Scientist: The target is NapD from Planctomycetota, possibly just one domain of it: MPTSGLVITFESEISDRDELLRLLRADPMITVGVVQDNKCAIVLESDSKQQDREYWEWIRSLAGVADLQVAFIGFEEGPESEPPA

The starting binder is an antibody Fv: VH: EVQLQESGPSLVKPSQTLSLTCSVTGDKVSNYFWSWIRKFPGNKLEYMGYITPRGIAAYHPSLKSRISITRDTSKNQHYLQLSSVTTEDTATYYCANLFLGYWGEGTLVTVSA VL: DIVLTQSPATLSVTPGDSVSLSCRASQSISNSLHWYQQKSHESPRLLIKYANKRLSGIPSRFSGSGSGTDFTLSINSVETEDFGMYFCQQGPLTSSTFGGGTKLEIK

The predicted pose of the binder on its target:
Amino acid sequence: MPTSGLVITFESEISDRDELLRLLRADPMITVGVVQDNKCAIVLESDSKQQDREYWEWIRSLAGVADLQVAFIGFEEGPESEPPA
Amino acid sequence: EVQLQESGPSLVKPSQTLSLTCSVTGDKVSNYFWSWIRKFPGNKLEYMGYITPRGIAAYHPSLKSRISITRDTSKNQHYLQLSSVTTEDTATYYCANLFLGYWGEGTLVTVSA
Amino acid sequence: DIVLTQSPATLSVTPGDSVSLSCRASQSISNSLHWYQQKSHESPRLLIKYANKRLSGIPSRFSGSGSGTDFTLSINSVETEDFGMYFCQQGPLTSSTFGGGTKLEIK
């Protein structure tokens, strides 16, 4: 099962952040870290690479998300692992 | 290979609830995001809403008061309900995974007295 | 809300012609634009994701370009199976919208 470490950068609007965090916390595949400055680390544990990609696009689409950065992908280690071009 | 099939009534009377089923074969319904899209006469496509792999639904704001998207993992199906329909809801309804480009065949629903 | 405007509404061509279909967004959507083909009596078929990434199995005569607000689907040397409707779609999921479509028809 893939594991992704993701970093959310929030938009500056505070009211959107609370609803966003509630939505993310409602999903058992997502573990939400604490908010520091305008960023929040999350861990996504999904059922497949395809489900990871759908979740990444979904999170990017949510109101209050300015950016989503993939910090690591846990189980894809190997000689083919490399930084995105 | 994942395949999608819409089913439900082709004729619904105004003020009734439109109920459609999307049957998923080839993989589990819980493995994907699923969307509902409709095509009006005149070829206008409208995005209606989605359901997540964990069963959390979200809806287009214009439909939010009338729409429900749900699923049954034991039947490997997901569902659209649209209440208080009018003739303006006449359309071909599709279930889809928009990320992979998987679409059902579509089902025409006519709302008529 | 984002509005996608497709032009022209109808494009009449002879097989072998090269054509360009336009989609313009009402505000910047970066590269979050996708192209579909829908032939008569068929479901939409995804051709291009993220402005220019052609899906596996899509003929190389299809290509996409653009970013921001102005996007183009190009078909180099149209074939008879290419006639039909073409739609652009803006992602992401929660704000997804579709353009009004361009009909590609035989002259």

How does it sit?

Colleague: All structures and outcomes here are computational predictions of the interface, not measurements. Numbering is sequential along each chain; H: and L: mark the heavy and light chains, and unprefixed residues are the target's. The heavy loops cover a helix bearing Gln50, Gln51, Glu54, Tyr55 and Trp58, and reach across to Ala26 through Met29. The light chain meets Glu57 and Ser61.

Scientist: H:Phe33 lies against Glu54, Tyr55 and Trp58, and H:Asn97 hydrogen-bonds to Glu54. Does binding survive H:F33Y with H:N97R intact?

Colleague: No, it is predicted to weaken sharply, with no reliable pose. The added hydroxyl or the long arginine may crowd this central patch.

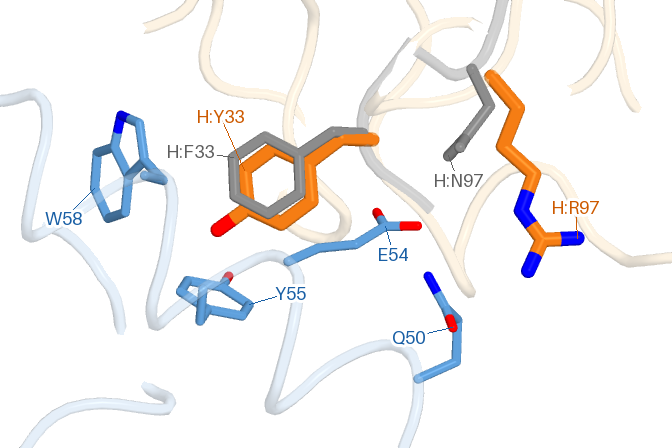
H:F33Y and H:N97R overlaid on the starting pose by Glu54, Tyr55 and Trp58, with old side chains gray, new ones orange and target residues blue. Only one of the repeated predictions is pictured each time, with dashes for its possible hydrogen bonds; the text follows the consensus of the predictions, so the two can differ.

Scientist: H:Tyr50 rests on Trp58 and hydrogen-bonds to it, H:Asn97 bonds to Glu54, and H:Leu100 touches Gln50. Would H:Y50R, H:N97L and H:L100K be a step backward?

Colleague: Yes, predicted binding worsens greatly, and the placement is uncertain. Leucine cannot supply asparagine's hydrogen bond and arginine has no ring to lay against Trp58, though any of the replacements could be responsible.

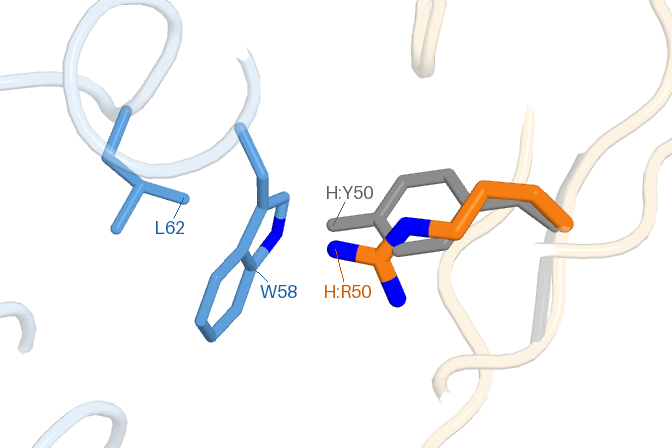
H:Y50R overlaid on the starting pose by Trp58 and Leu62.

Scientist: Consider H:Y50F, at that Trp58 contact, with H:F99Y, where phenylalanine leans on Glu54 and Glu57. Does the pair raise, lower or preserve binding?

Colleague: Lowers it, by prediction, without a dependable pose. One ring loses a hydroxyl and another gains one; the missing hydrogen bond to Trp58 is a plausible cost.

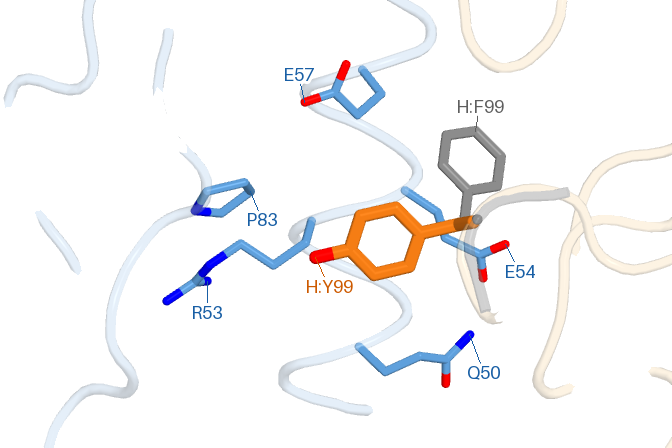
H:F99Y near Glu54 and Glu57.

Scientist: H:Arg54 lies along Asp27, Pro28 and Met29, while L:Leu93 grazes Ser61. Does H:R54D with L:L93P strengthen or weaken the complex?

Colleague: Weakens it greatly in the model, leaving the arrangement unresolved. Aspartate may repel Asp27, and proline may distort the third light-chain loop.

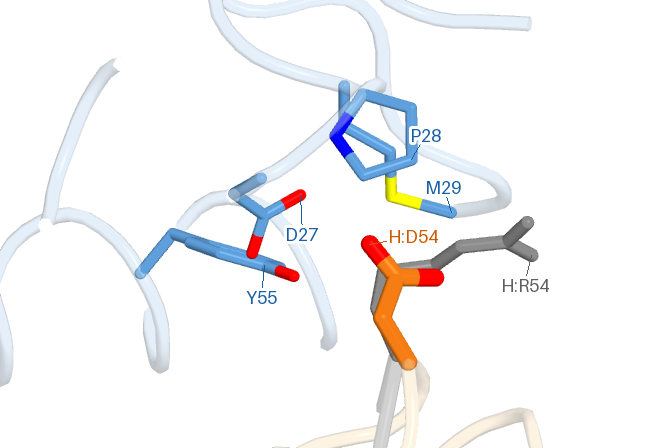
H:R54D overlaid on the starting pose by Asp27, Pro28 and Met29.

Scientist: H:Thr52 touches Trp58, and H:Pro53 fits against Gln51 and Tyr55. What happens with H:T52V and H:P53F?

Colleague: Predicted binding deteriorates badly, and no trustworthy pose emerges. Valine is about threonine's size, so I suspect the bulky phenylalanine more, but the two are not separated.

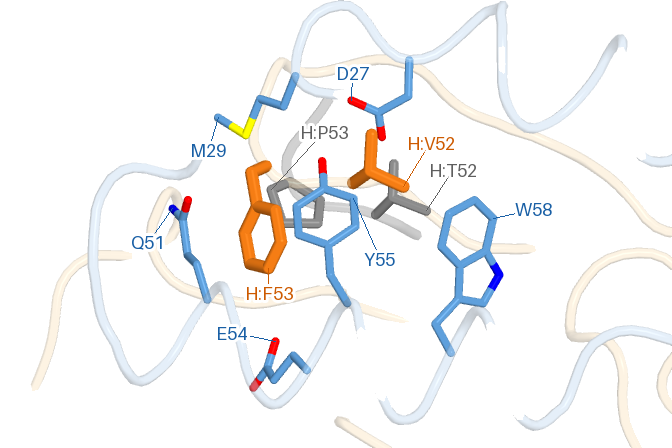
H:T52V and H:P53F near Gln51, Tyr55 and Trp58.

Scientist: The H:Ser30 backbone bonds to Gln51, and L:Pro92 rests on Ser61. Summarise the consequence of H:S30T with L:P92K.

Colleague: Greatly enhanced predicted binding, so this becomes the working design. L:Lys92 forms a salt bridge with Glu11 and hydrogen-bonds to the backbone of Arg60, Leu62 and Val65. Carbonyls exposed at a helix end suit a positive amine, which likely explains much of the gain, since H:Thr30 hardly reaches Gln51. L:Leu93 also gains a backbone bond with Ser61, H:Tyr32 meets Glu54, and H:Phe99 meets Trp58.

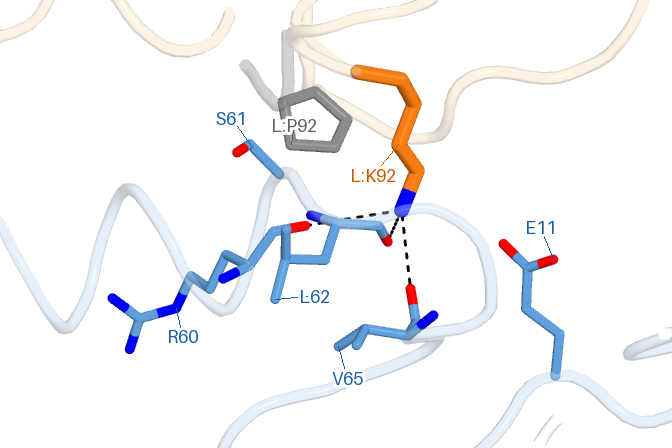
L:P92K by Glu11, Arg60, Leu62 and Val65, with the old binder overlaid on the new pose.

Scientist: H:Ile56 touches Ala26 and Asp27, and H:Tyr50 still holds Trp58. Does binding survive H:Y50R with H:I56M?

Colleague: No, it is expected to weaken severely, with no credible pose. Both variants with this arginine fare badly, suggesting it suits Trp58 poorly, although methionine may contribute.

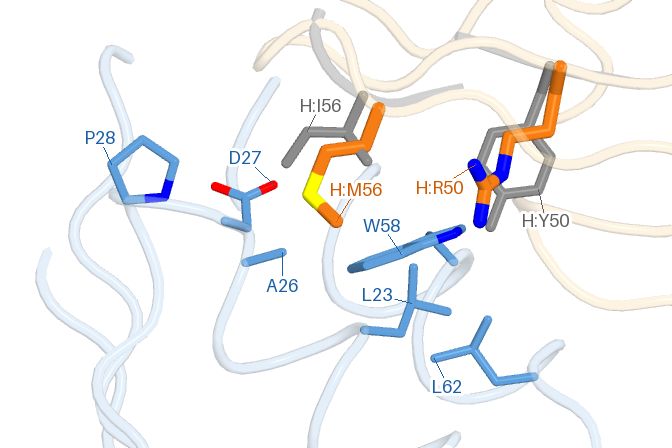
H:Y50R and H:I56M overlaid on the working design's pose by Trp58, Ala26 and Asp27.

Scientist: H:Tyr32 touches Glu54, H:Pro53 meets Gln51 and Tyr55, and H:Arg54, along the Asp27 loop, now pairs with Asp47. Would H:Y32N, H:P53S and H:R54N be a step backward?

Colleague: Yes, modelled binding worsens. H:Asn54 bonds to Tyr55, but H:Asn32 and H:Ser53 only brush the target. The Asp47 salt bridge goes, as do the H:Asn97 bond to Glu54 and a salt bridge from L:Lys49 to Glu57. Losing both rings probably loosens the fit along the helix.

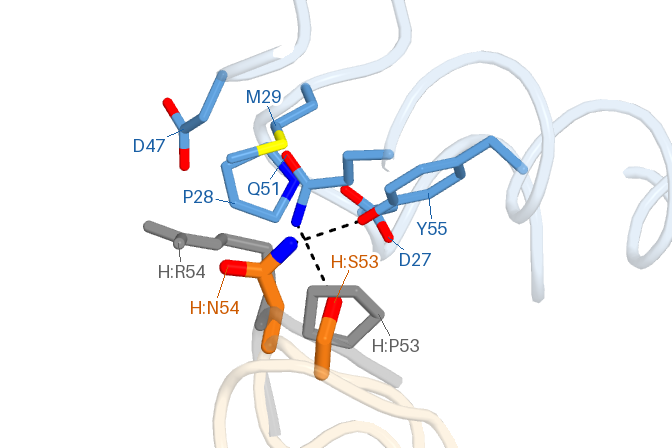
H:P53S and H:R54N near Asp27, Gln51 and Tyr55.

Scientist: Consider L:K49R and L:K92R, replacing the lysines that pair with Glu57 and Glu11. Do they raise, lower or preserve binding?

Colleague: Lower it, the prediction says. L:Arg49 scarcely reaches Glu57, while L:Arg92 pairs with Glu57 and gives up Glu11 and the backbone bonds. Charge alone seems insufficient: arginine's broad tip may not fit where lysine's compact amine does.

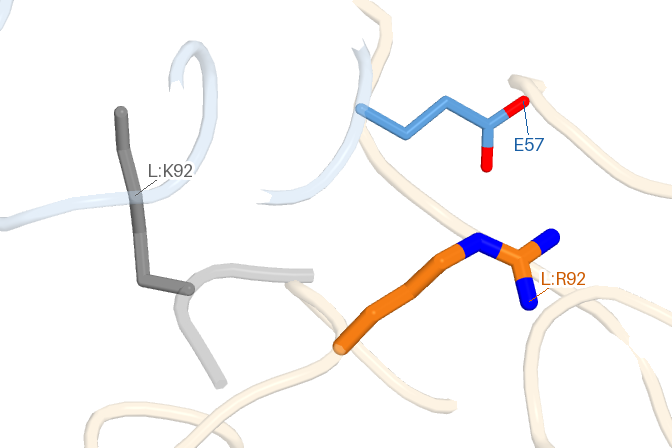
L:K92R by Glu57, with the old binder overlaid on the new pose.

Scientist: H:Phe99 covers Glu54, Glu57 and Trp58, L:Lys92 holds the helix end, and L:Leu93 contacts Ser61. Do H:F99H, L:K92T and L:L93A strengthen or weaken the complex?

Colleague: Weaken it, as modelled. H:His99 bonds to Glu57 but leaves Trp58, L:Thr92 bonds to Ser61, and L:Ala93 touches Ser61 and Leu62. Short, neutral threonine cannot reproduce lysine's network, which is probably part of the loss.

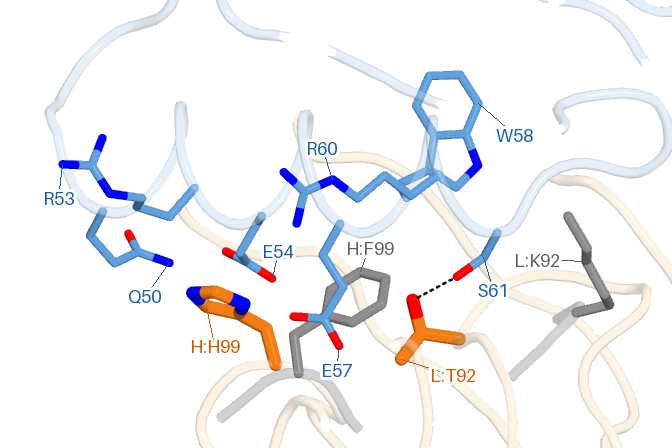
H:F99H and L:K92T near Glu54, Glu57 and Ser61.

Scientist: H:Asn31 now just skims Gln51 and Glu54, L:Gly91 skims Ser61, and L:Leu93 has its backbone bond there. What happens with H:N31R, L:G91Y and L:L93Y?

Colleague: Binding probably deteriorates, going by the prediction. The tyrosines reach Glu57 and Trp58, and the H:Arg31 backbone bonds to Gln51. But L:Lys92 loses Val65, H:Phe99 loses Trp58, and H:Tyr32 loses Glu54. The added bulk seems to displace existing contacts.

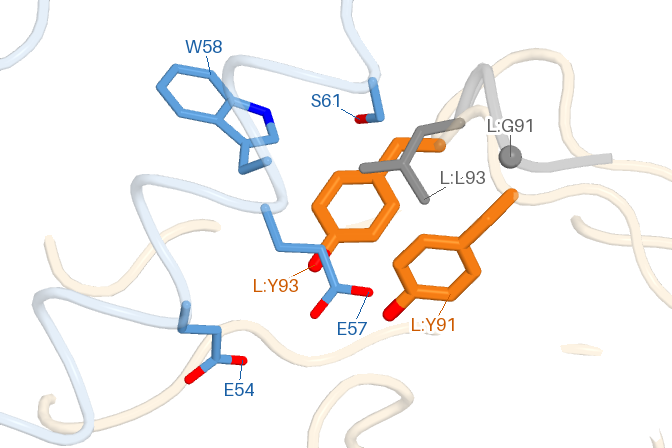
L:G91Y and L:L93Y near Glu57, Trp58 and Ser61.

Scientist: Neither H:Ala58 nor L:Ser32 has a steady target contact. Summarise the consequence of H:A58E with L:S32N.

Colleague: Enhanced predicted binding, and both replacements enter the working design. H:Glu58 reaches another helix, forming a salt bridge with Arg22 and resting on Leu23, which apparently outweighs the like charge of nearby Glu19. L:Asn32 only grazes Arg60, so the glutamate is the likelier contributor.

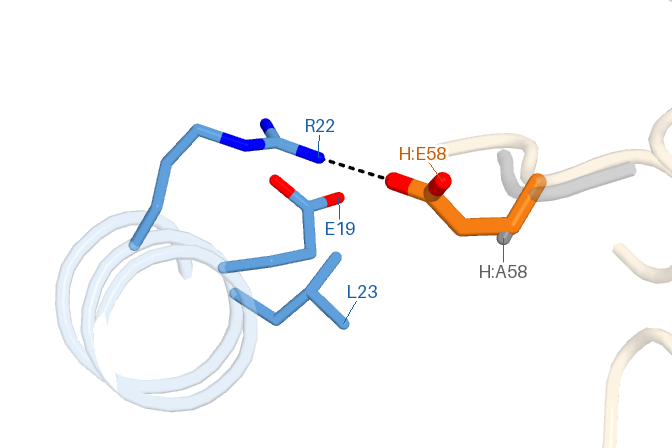
H:A58E by Glu19, Arg22 and Leu23.

Scientist: H:Pro53 still meets Gln51 and Tyr55, and H:Phe99 covers Glu54, Glu57 and Trp58. Does binding survive H:P53E with H:F99D?

Colleague: No, the model has it weakening drastically, with no settled pose. Aspartate would face two glutamates, so repulsion is likely, and proline's snug fit is lost too.

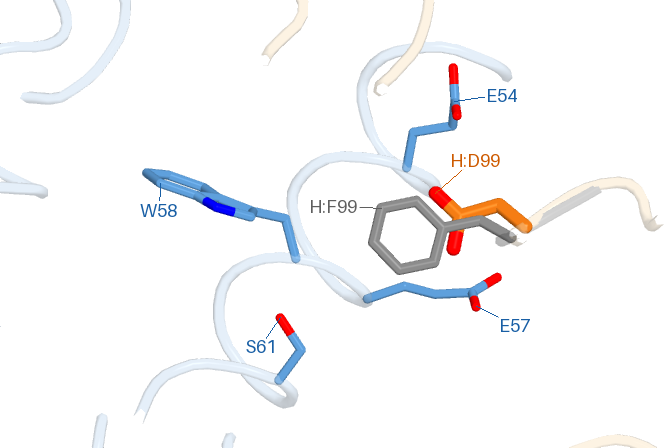
H:F99D overlaid on the working design's pose by Glu54, Glu57 and Trp58.

Scientist: H:Arg54 now touches Pro28 and Met29, L:Lys53 has no steady contact, and L:Leu93 holds Ser61. Would H:R54S, L:K53E and L:L93H be a step backward?

Colleague: No, a predicted step forward, giving a new working design. H:Ser54 hydrogen-bonds to Asp27 and Tyr55 and touches Pro28; a small hydroxyl seems well suited to bridging that loop and the helix. L:His93 rests on Ala63, while L:Glu53 stays clear. H:Thr30 gains a backbone bond to Gln51 and H:Asn31 bonds to Ser48, though H:Phe99 and H:Leu100 leave Glu54. No single replacement can take the credit.

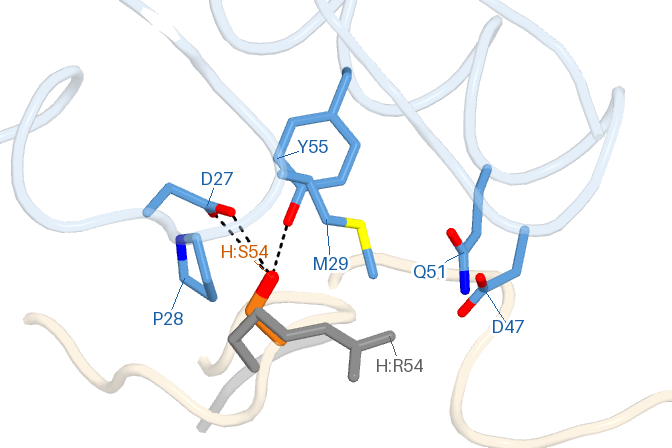
H:R54S near Asp27, Pro28 and Tyr55.

Scientist: Consider H:Y50L and H:F99V. Both old rings touch Trp58, and the phenylalanine also meets Glu57. Does the pair raise, lower or preserve binding?

Colleague: Lowers it, in the prediction. H:Leu50 hardly reaches Trp58, and H:Val99 touches Glu54 and Glu57 instead. H:Glu58 picks up a bond to Trp58, but that apparently cannot make up for the lost aromatic packing. H:Asn31 also loses Ser48.

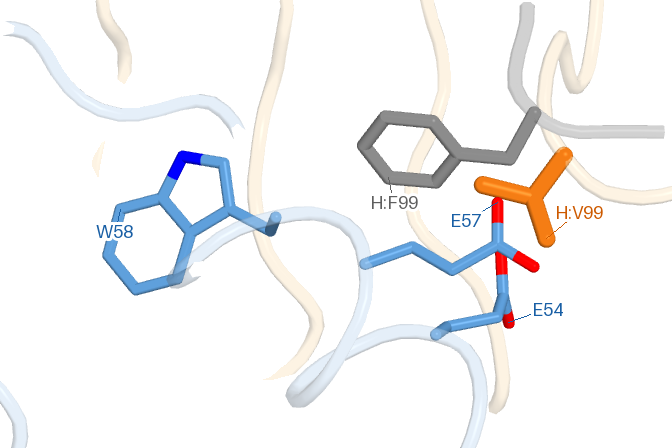
H:F99V near Glu54, Glu57 and Trp58.

Scientist: H:Phe99 sits on Glu57 and Trp58, and L:Asn32 brushes Ser61. Does H:F99N with L:N32Y strengthen or weaken the complex?

Colleague: Neither; predicted binding is about level, so the working design stays. H:Asn99 bonds to Glu54 and touches Glu57, while L:Tyr32 bonds to the Arg60 backbone and rests on Ser61. These contacts may offset the lost ring.

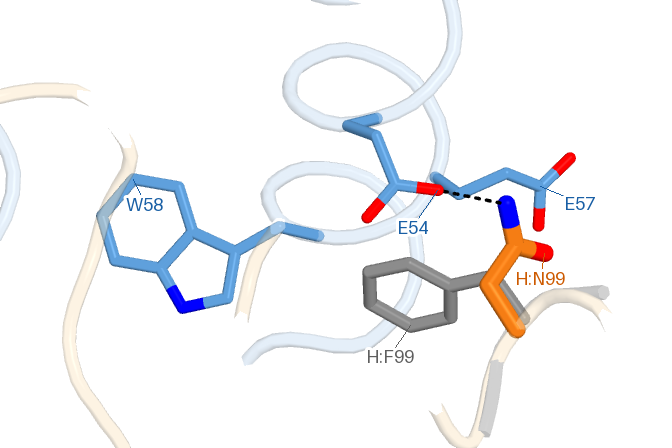
H:F99N near Glu54, Glu57 and Trp58.

Scientist: Which design is best overall?

Colleague: The one carrying H:S30T, H:R54S, H:A58E, L:S32N, L:K53E, L:P92K and L:L93H. It has a confidently modelled interface and far better predicted binding than the start.

Its sequence is: VH: EVQLQESGPSLVKPSQTLSLTCSVTGDKVTNYFWSWIRKFPGNKLEYMGYITPSGIAEYHPSLKSRISITRDTSKNQHYLQLSSVTTEDTATYYCANLFLGYWGEGTLVTVSA VL: DIVLTQSPATLSVTPGDSVSLSCRASQSISNNLHWYQQKSHESPRLLIKYANERLSGIPSRFSGSGSGTDFTLSINSVETEDFGMYFCQQGKHTSSTFGGGTKLEIK

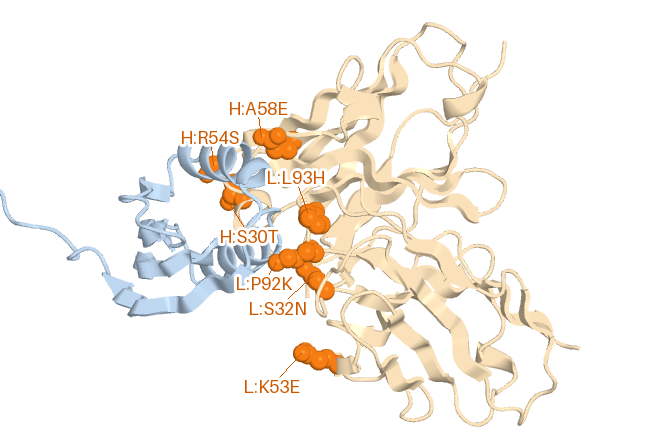
The final complex, with the target pale blue, the binder pale orange and side chains that differ from the start as orange spheres.

Scientist: So what does this target want from a binder?

Colleague: The predictions favor a preserved core on the central helix: aromatic H:Phe33 and H:Tyr50 against Trp58, compact H:Pro53 against Gln51 and Tyr55, and the H:Asn97 amide at Glu54. Every variant altering one of these falls behind. H:99 is more tolerant, with asparagine matching phenylalanine when L:Tyr32 accompanies it.

Around that core, they favor polar groups of the right reach: lysine at L:92 for Glu11 and the helix-end carbonyls, glutamate at H:58 for Arg22, and serine at H:54 between Asp27 and Tyr55.

They disfavor acids facing Asp27, Glu54 or Glu57, arginine at H:50 or L:92, and tyrosines crowding both sides of L:Lys92. Since the replacements come in groups, each single-position preference remains an inference.